# Fitting a Minibinder to Bacterial Dihydrofolate Reductase

This site on bacterial dihydrofolate reductase poses a problem of mixed chemistry. Its helices and loops set leucines, prolines and an isoleucine among lysines and arginines, so a binder must cover greasy side chains while accommodating positive charges right beside them.

Target sequence: MLISLIAAMTPGRAIGVGGKLPWHLPADLKRFKLITRGHTVIMGRKTFNSIGRALPNRHNFVLSRSTPNPLPADTHWFTDLPAALAAAERQGETEAFIIGGGEVYTAALPQAHKLYLTLVHQPEPPNADAWFPQWRQEQWQLTEKSSAPEMDFLTYTRQ

Starting minibinder, 63 residues: MKVKFDTLDEVLKYIEEFDEFLFYMLFMFRKKGVDNYKDLIKFSKENPKEAIKKAKEYKRKYL

In silico complex, binder last:
Amino acid sequence: MLISLIAAMTPGRAIGVGGKLPWHLPADLKRFKLITRGHTVIMGRKTFNSIGRALPNRHNFVLSRSTPNPLPADTHWFTDLPAALAAAERQGETEAFIIGGGEVYTAALPQAHKLYLTLVHQPEPPNADAWFPQWRQEQWQLTEKSSAPEMDFLTYTRQ
Amino acid sequence: MKVKFDTLDEVLKYIEEFDEFLFYMLFMFRKKGVDNYKDLIKFSKENPKEAIKKAKEYKRKYL
Repeated sequence: MLISLIAAMTPGRAIGVGGKLPWHLPADLKRFKLITRGHTVIMGRKTFNSIGRALPNRHNFVLSRSTPNPLPADTHWFTDLPAALAAAERQGETEAFIIGGGEVYTAALPQAHKLYLTLVHQPEPPNADAWFPQWRQEQWQLTEKSSAPEMDFLTYTRQ
Repeated sequence: MKVKFDTLDEVLKYIEEFDEFLFYMLFMFRKKGVDNYKDLIKFSKENPKEAIKKAKEYKRKYL
């Protein structure tokens, strides 16, 4: 099973301000949907709460030490990342996507095979409180790049 | 998809089914105390004309 991280970030790696994105980029959201549709998406509780419902047409896995009662519709809850990854693999998942936040990206990065990164052409938000982890670029090969007026789409694979 | 957004129910159904539209609506109302899906549903029920207006703007721009 491939383990992939997918994120949109500033050049300084900011991914959030108060649990939200300070931009709206439809091309990025369309790309996110096309890449993740039909697959398992794994997220932290805070990321799920900022969305507030399951993402359609994907297997929604949420990491939390506690489980809400009742469970949000169409979600599966796990206490840790290894448990979520094992469940995805047992269900025949070919590529699991880590979709945030910063703590889950950090926990997943050592075992990740692909990074799907959107570099947004936005100033660094002064109140940023979440970042994508630094990765060692010598361990990663840029395999795809496309540019748009407002962003760049980068795909890295682990060497 | 031939959604017209003539009613609040059409807007709410589209929010539930399509994540691009959810994120658009969250962004449009971010300064009105709308922080997530539950807030958006409450806001849209309390302000149906505003929700319908933004949904129609989305349709013109992206659909």

Every structure and binding outcome here comes from prediction, and none from experiment. Each candidate is built on the working design, the best one so far, and ranked against it. Target residues are always identified as such, and all others belong to the binder.

## Leucine 22 to methionine

Does leucine 22 to methionine leave affinity intact? Predicted affinity actually increases. The starting design has no reliable placement on the target, whereas this candidate settles with Met22, in helix 2, against target Arg53. A flexible, unbranched, nonpolar chain may fit especially well along the arginine's hydrocarbon stem. This becomes the working design.

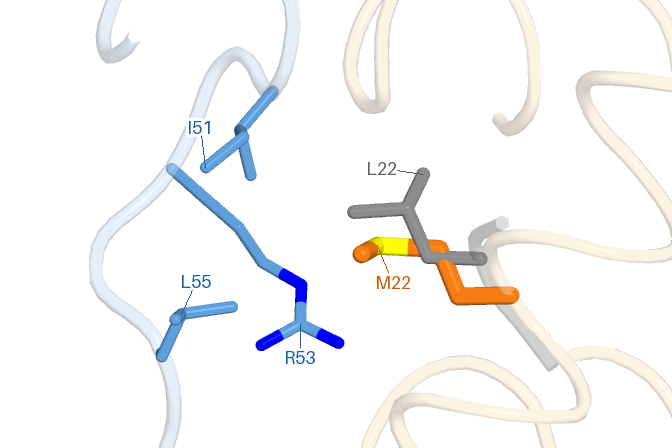
Leucine 22 to methionine near target Ile51, Arg53 and Leu55, with the old side chain gray, the new one orange and target residues blue. Each close-up shows one of several predicted models, with close polar atoms joined by dashes; only those that persist from model to model count as bonds in the text.

## Phenylalanine 18 to tyrosine, aspartate 19 to tryptophan, methionine 22 to glutamine, tyrosine 62 to valine

How does this candidate fare against the working design? It fares far worse in prediction, with no dependable binding position. Beforehand, Phe18 grazes target Lys33, Asp19 forms a salt bridge with target Arg58, Met22 meets target Arg53, and Tyr62 rests on target Pro26. Losing the bridge is one plausible cause among several.

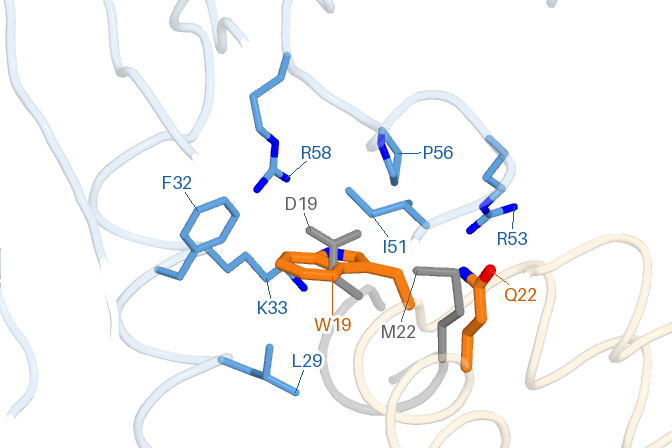
Aspartate 19 to tryptophan and methionine 22 to glutamine, with target Lys33, Arg53 and Arg58.

## Isoleucine 15 to arginine, arginine 30 to tyrosine

What is the expected outcome of this pair? Binding is probably much diminished. In the working design, the backbone of Ile15 in helix 1 hydrogen-bonds to target Arg53, and loop residue Arg30 brushes target Lys20. The candidate cannot be placed reliably. Repulsion between Arg15 and target Arg53 may contribute, though neither mutation is tested alone.

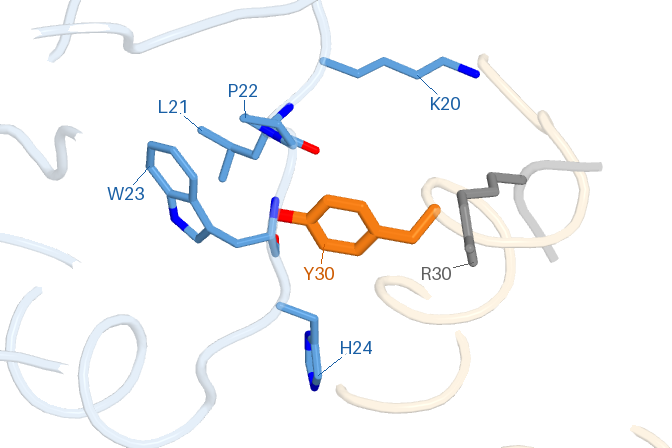
Arginine 30 to tyrosine, overlaid on the earlier design's pose beside target Lys20, Leu21 and Pro22.

## Aspartate 35 to lysine

If aspartate 35 becomes lysine, does binding suffer? No, it is predicted to hold steady. Loop residue Asp35 lies against target Lys20 and forms a salt bridge with it, while Lys35 hydrogen-bonds to it through the backbone. That bridge therefore seems dispensable. The working design keeps Asp35.

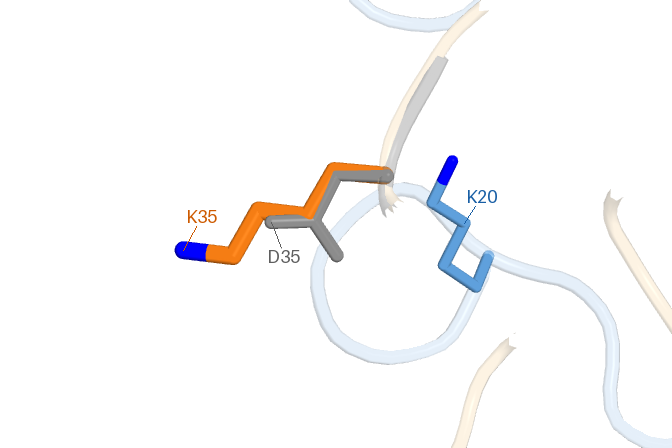
Aspartate 35 to lysine beside target Lys20.

## Tyrosine 37 to glutamate

Does tyrosine 37 to glutamate give a tighter binder? No, modelled binding is far weaker, and the complex becomes uncertain. Tyr37, in helix 3, shares a backbone-to-backbone hydrogen bond with target Ile51 and lies across target Gly52 and Arg53. Glutamate could attract the arginine, but charge apparently cannot replace the ring's broad surface.

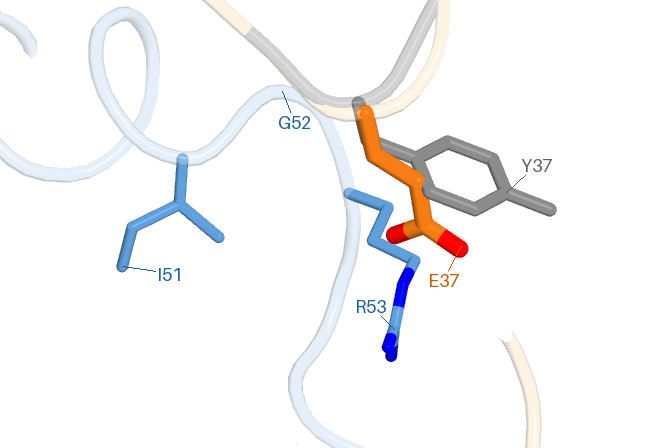
Tyrosine 37 to glutamate, overlaid on the earlier design's pose beside target Ile51, Gly52 and Arg53.

## Glutamate 20 to isoleucine, asparagine 36 to glutamine

Do these mutations leave affinity intact? No, predicted affinity drops sharply, and no clear docking position remains. Glu20, in helix 2, presses against target Leu29 and Lys33 and forms a salt bridge with the lysine, which isoleucine cannot do. Loop residue Asn36 only skims target Asn49 through Gly52, but lengthening it may also matter.

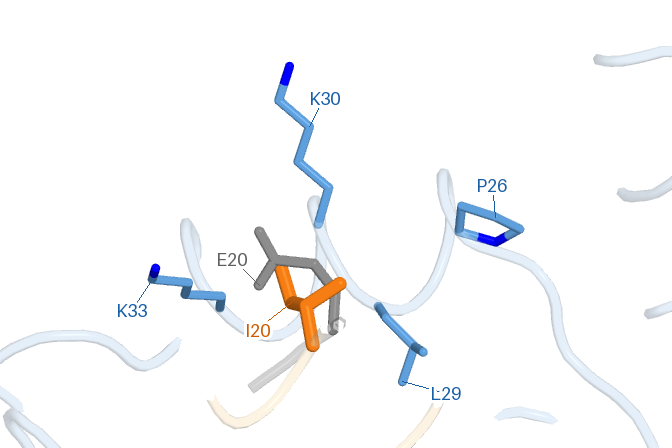
Glutamate 20 to isoleucine among target Pro26, Leu29, Lys30 and Lys33.

## Aspartate 19 to tryptophan

How does aspartate 19 to tryptophan fare on its own? Its computed binding is far worse. A bulky neutral ring replaces the helix 2 carboxylate that pairs with target Arg58, and the binder loses its defined placement. This mutation alone is enough to do that, whether through lost charge, crowding or both.

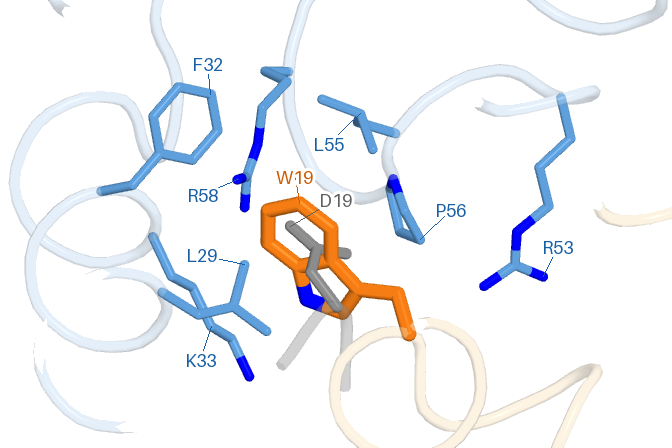
Aspartate 19 to tryptophan near target Phe32, Lys33, Pro56 and Arg58.

## Aspartate 35 to glutamate

What is expected of aspartate 35 to glutamate? Binding is probably unchanged. Glu35 still leans on target Lys20 but lacks the salt bridge, while Arg30 gains a hydrogen bond to the backbone of target Leu21. Position 35 again looks tolerant, and the working design stays as it is.

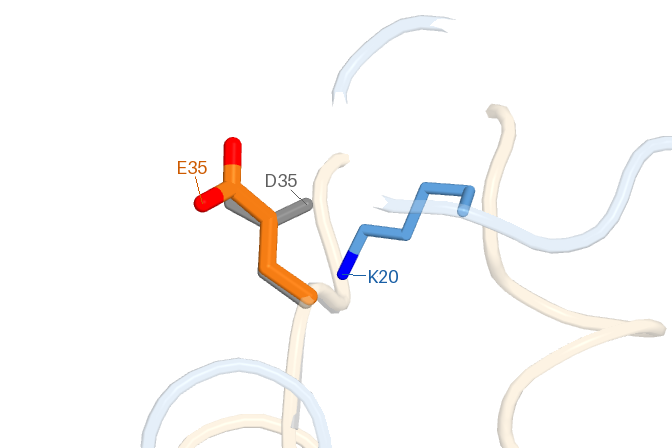
Aspartate 35 to glutamate beside target Lys20.

## Leucine 26 to methionine

If leucine 26 becomes methionine, does binding suffer? No, predicted binding improves. Leu26, in helix 2, has no lasting target contact, whereas Met26 just reaches target Ser50 and Ile51. Elsewhere, the Glu16 backbone gains a hydrogen bond to target Arg53, and Arg30 settles against target Lys20 despite their like charges. The benefit may come from a subtle reseating of the binder. Met26 is carried forward.

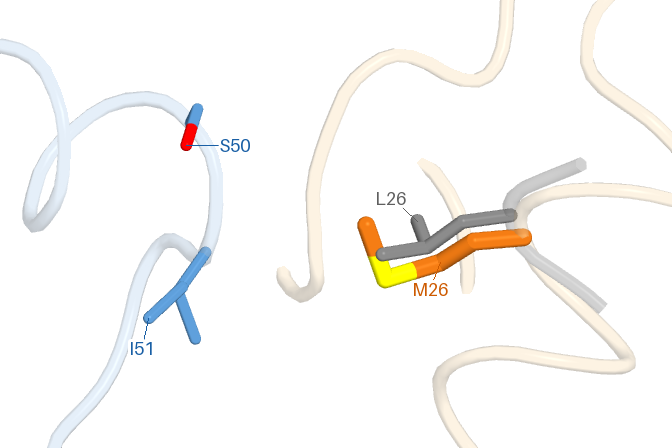
Leucine 26 to methionine beside target Ser50 and Ile51.

## Aspartate 19 to tryptophan, methionine 26 to threonine, arginine 30 to tyrosine, asparagine 36 to valine

Does this candidate bind more tightly than the working design? No, predicted binding is far weaker, with no trustworthy arrangement. At stake are Asp19's bridge to target Arg58, Arg30's hydrogen bond to target Leu21, and the light contacts of Met26 and Asn36 around target Ser50. Trp19, already damaging alone, could be explanation enough.

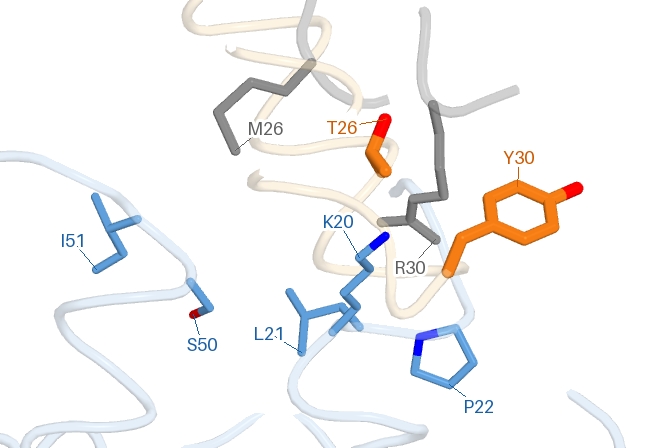
Arginine 30 to tyrosine and methionine 26 to threonine, overlaid on the earlier design's pose near target Lys20, Leu21, Ser50 and Ile51.

## Valine 3 to leucine, methionine 22 to phenylalanine, aspartate 35 to glutamate, tyrosine 62 to methionine

Does affinity stay intact through these four mutations? No, computed affinity falls steeply, and the binder's position is unresolved. Loop residue Val3 has no steady target contact, and Glu35 alone is neutral in an earlier design. Suspicion thus falls on replacing Met22 against target Arg53, or Tyr62 of helix 4 against target Pro26.

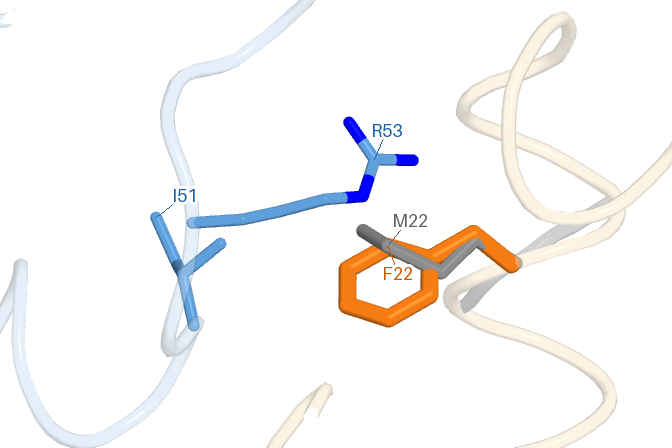
Methionine 22 to phenylalanine beside target Ile51 and Arg53.

## Glutamate 17 to phenylalanine, glutamate 20 to aspartate, methionine 22 to glutamate, arginine 30 to valine

How does this combination fare? It is predicted to fare far worse and finds no convincing fit. In the working design, Glu17 grazes target Pro56, Glu20 pairs with target Lys33, Met22 lies along target Arg53, and Arg30 bonds to target Leu21. A shorter acid at 20 or a charge at 22 could disturb this arrangement, but the effects cannot be separated.

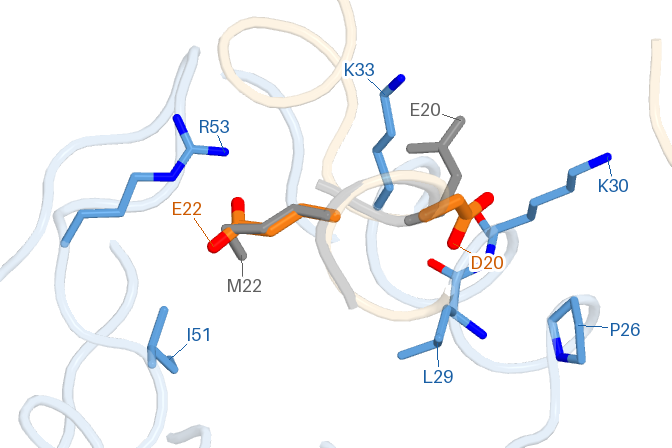
Glutamate 20 to aspartate and methionine 22 to glutamate, overlaid on the earlier design's pose near target Leu29, Lys33 and Arg53.

## Tyrosine 37 to leucine

What is the expected outcome of tyrosine 37 to leucine? Binding is probably greatly diminished, and the docking becomes unreliable. Like glutamate, leucine fails to stand in for the ring over target Gly52 and Arg53. Tyrosine's flat shape may be what matters, perhaps also by steadying the backbone bond to target Ile51.

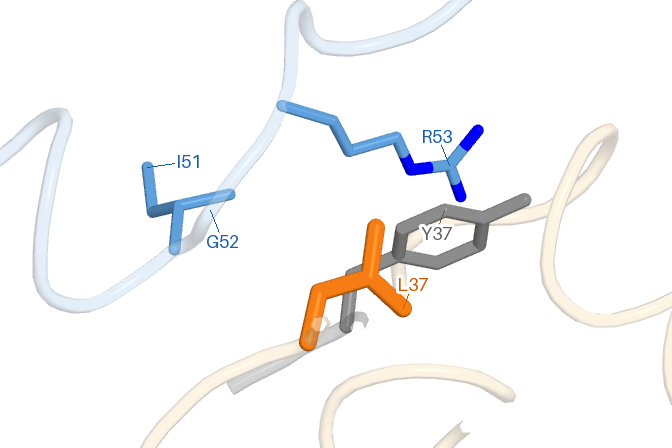
Tyrosine 37 to leucine beside target Ile51, Gly52 and Arg53.

## Valine 11 to isoleucine, aspartate 19 to glutamate, phenylalanine 23 to tryptophan, tyrosine 62 to phenylalanine

If all four mutations are made, does binding suffer? No, modelled binding improves. The old partners remain: Glu19 meets target Lys33 and bridges to target Arg58, Trp23 in helix 2 covers target Leu29, Ile51 and Leu55, and Phe62 rests on target Pro26. Position 11, in helix 1, stays off the interface.

Asn36 gains a hydrogen bond to the backbone of target Asn49, Arg30 eases away from like-charged target Lys20, and Glu20 leaves target Leu29. The larger ring at 23 may fill the hydrophobic patch better, but no single mutation can be credited. All four enter the working design.

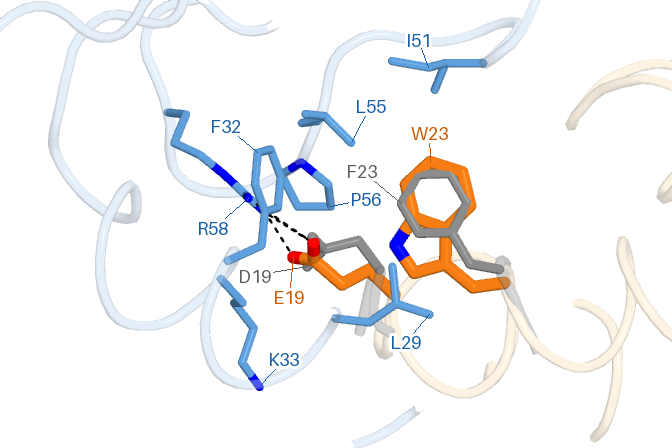
Aspartate 19 to glutamate and phenylalanine 23 to tryptophan, with target Leu29, Ile51, Leu55 and Arg58.

## Tryptophan 23 to leucine, arginine 30 to tryptophan

Does this pair tighten binding? No, predicted binding is much weaker. Leu23 keeps target Leu29 but no longer reaches target Ile51 or Leu55, and Asn36 loses its hold on target Asn49 and Gly52. Trp30 makes fuller contact with target Lys20 than Arg30 does. The uncovered hydrophobic patch is the likelier cause, though Trp30 may contribute.

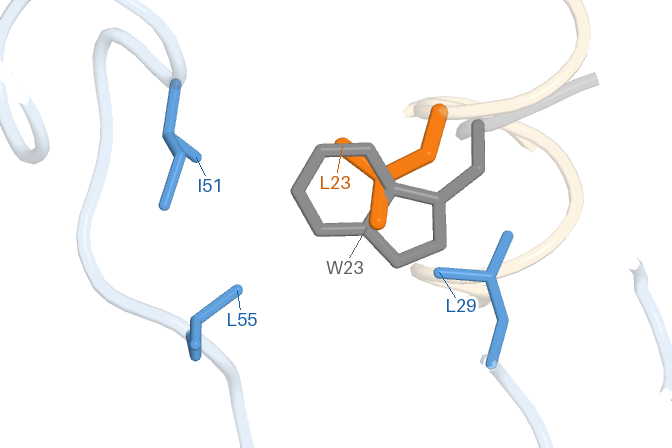
Tryptophan 23 to leucine among target Leu29, Ile51 and Leu55.

## Isoleucine 15 to valine, glutamate 20 to aspartate, phenylalanine 27 to arginine, arginine 30 to lysine

Do these mutations leave affinity intact? No, expected affinity drops heavily. Phe27, in helix 2, lies against target Trp23 and His24. Arg27 hydrogen-bonds to that histidine and meets target Pro26, but abandons the tryptophan. Asp20 keeps the bridge to target Lys33 without the packing, Val15's backbone bonds to target Arg53, and Lys30 grazes target Leu21.

Tyr24 also loses target His24, and Asn36 loses target Asn49 and Gly52. The new hydrogen bonds apparently do not repay the lost packing.

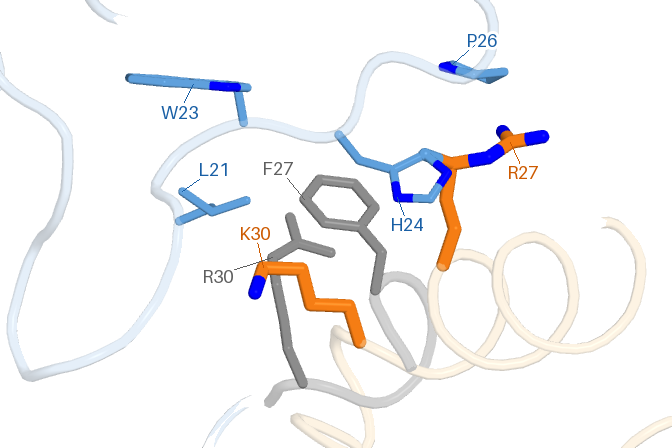
Phenylalanine 27 to arginine and arginine 30 to lysine, with target Leu21, Trp23, His24 and Pro26.

## Phenylalanine 18 to aspartate, aspartate 35 to lysine

How do these two loop mutations fare? They fare better in prediction. Neither residue at 18 contacts the target steadily. Lys35 trades the salt bridge for faint contact with target Lys20 and Ser50, while Glu20 gains packing against target Lys30. These contacts do not clearly explain the gain. Since Lys35 alone is neutral earlier, Asp18 may help through longer-range attraction to this positive site. Both are carried forward.

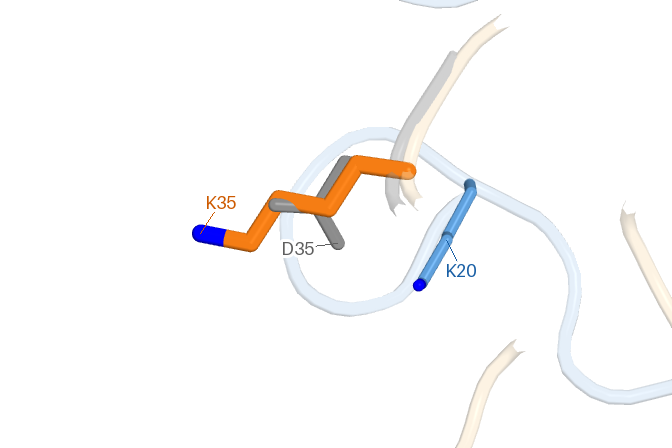
Aspartate 35 to lysine near target Lys20.

## Phenylalanine 5 to leucine, isoleucine 11 to valine, methionine 22 to phenylalanine, tryptophan 23 to phenylalanine

What is expected of this candidate? Binding is probably far weaker. Phe22 adds target Ile51 to the contact with target Arg53, Phe23 keeps the tryptophan's partners, and Glu20 gains a bridge to target Lys30. However, Asn36 loses its bond to target Asn49 and its packing on target Gly52. A rigid ring at 22 might displace that binder loop, or positions 5 and 11, both off the interface, might alter the fold.

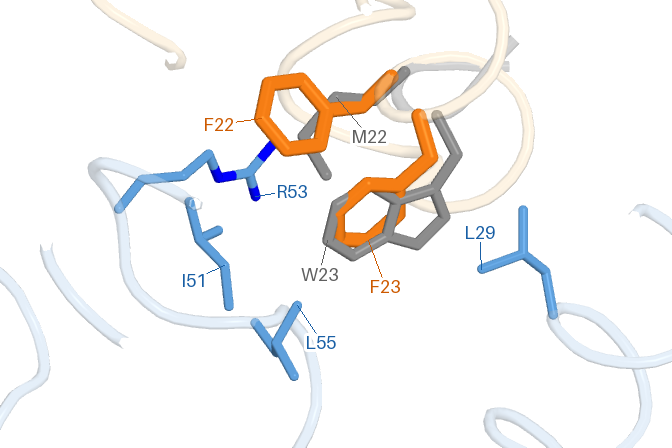
Tryptophan 23 to phenylalanine and methionine 22 to phenylalanine, with target Leu29, Ile51, Arg53 and Leu55.

## What the target wants from a binder

The best design overall is the candidate that adds Asp18 and Lys35 to the inherited Ile11, Glu19, Met22, Trp23, Met26 and Phe62. It ranks far above the start, and its interface is predicted with confidence.

Final sequence: MKVKFDTLDEILKYIEEDEEFMWYMMFMFRKKGVKNYKDLIKFSKENPKEAIKKAKEYKRKFL

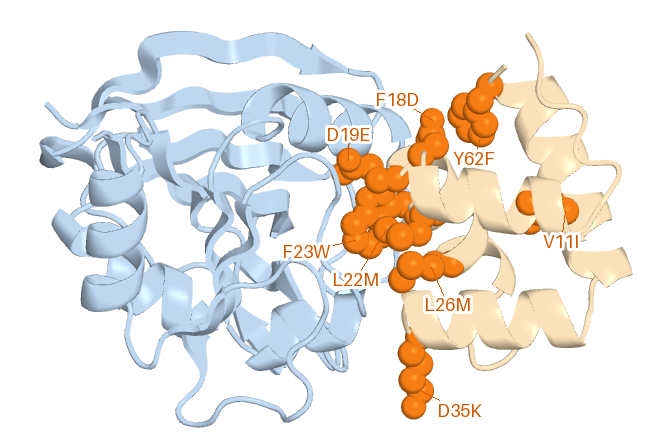
The whole final complex, with the target pale blue, the binder pale orange and side chains that differ from the start as orange spheres.

The predictions favor a nonpolar face on helix 2, edged with acids. A large aromatic at 23 spans target Leu29, Ile51 and Leu55, a flexible methionine at 22 lies along target Arg53, and methionine also helps at 26. An acid at 19 pairs with target Arg58, and glutamate at 20 pairs with target Lys33.

Around that face, they favor tyrosine at 37 over target Gly52 and Arg53, with its backbone bonded to target Ile51. The best design also has Asn36 bonded to target Asn49, and rings at 24, 27 and 62 along target Trp23, His24 and Pro26, though none of these is tested alone. Position 35 accepts either charge.

The predictions argue against tryptophan at 19 and against glutamate or leucine at 37. Less certainly, because the evidence comes from combined mutations, they also disfavor polar or aromatic residues at 22, leucine at 23, arginine at 27, and shortening or removing the acid at 20.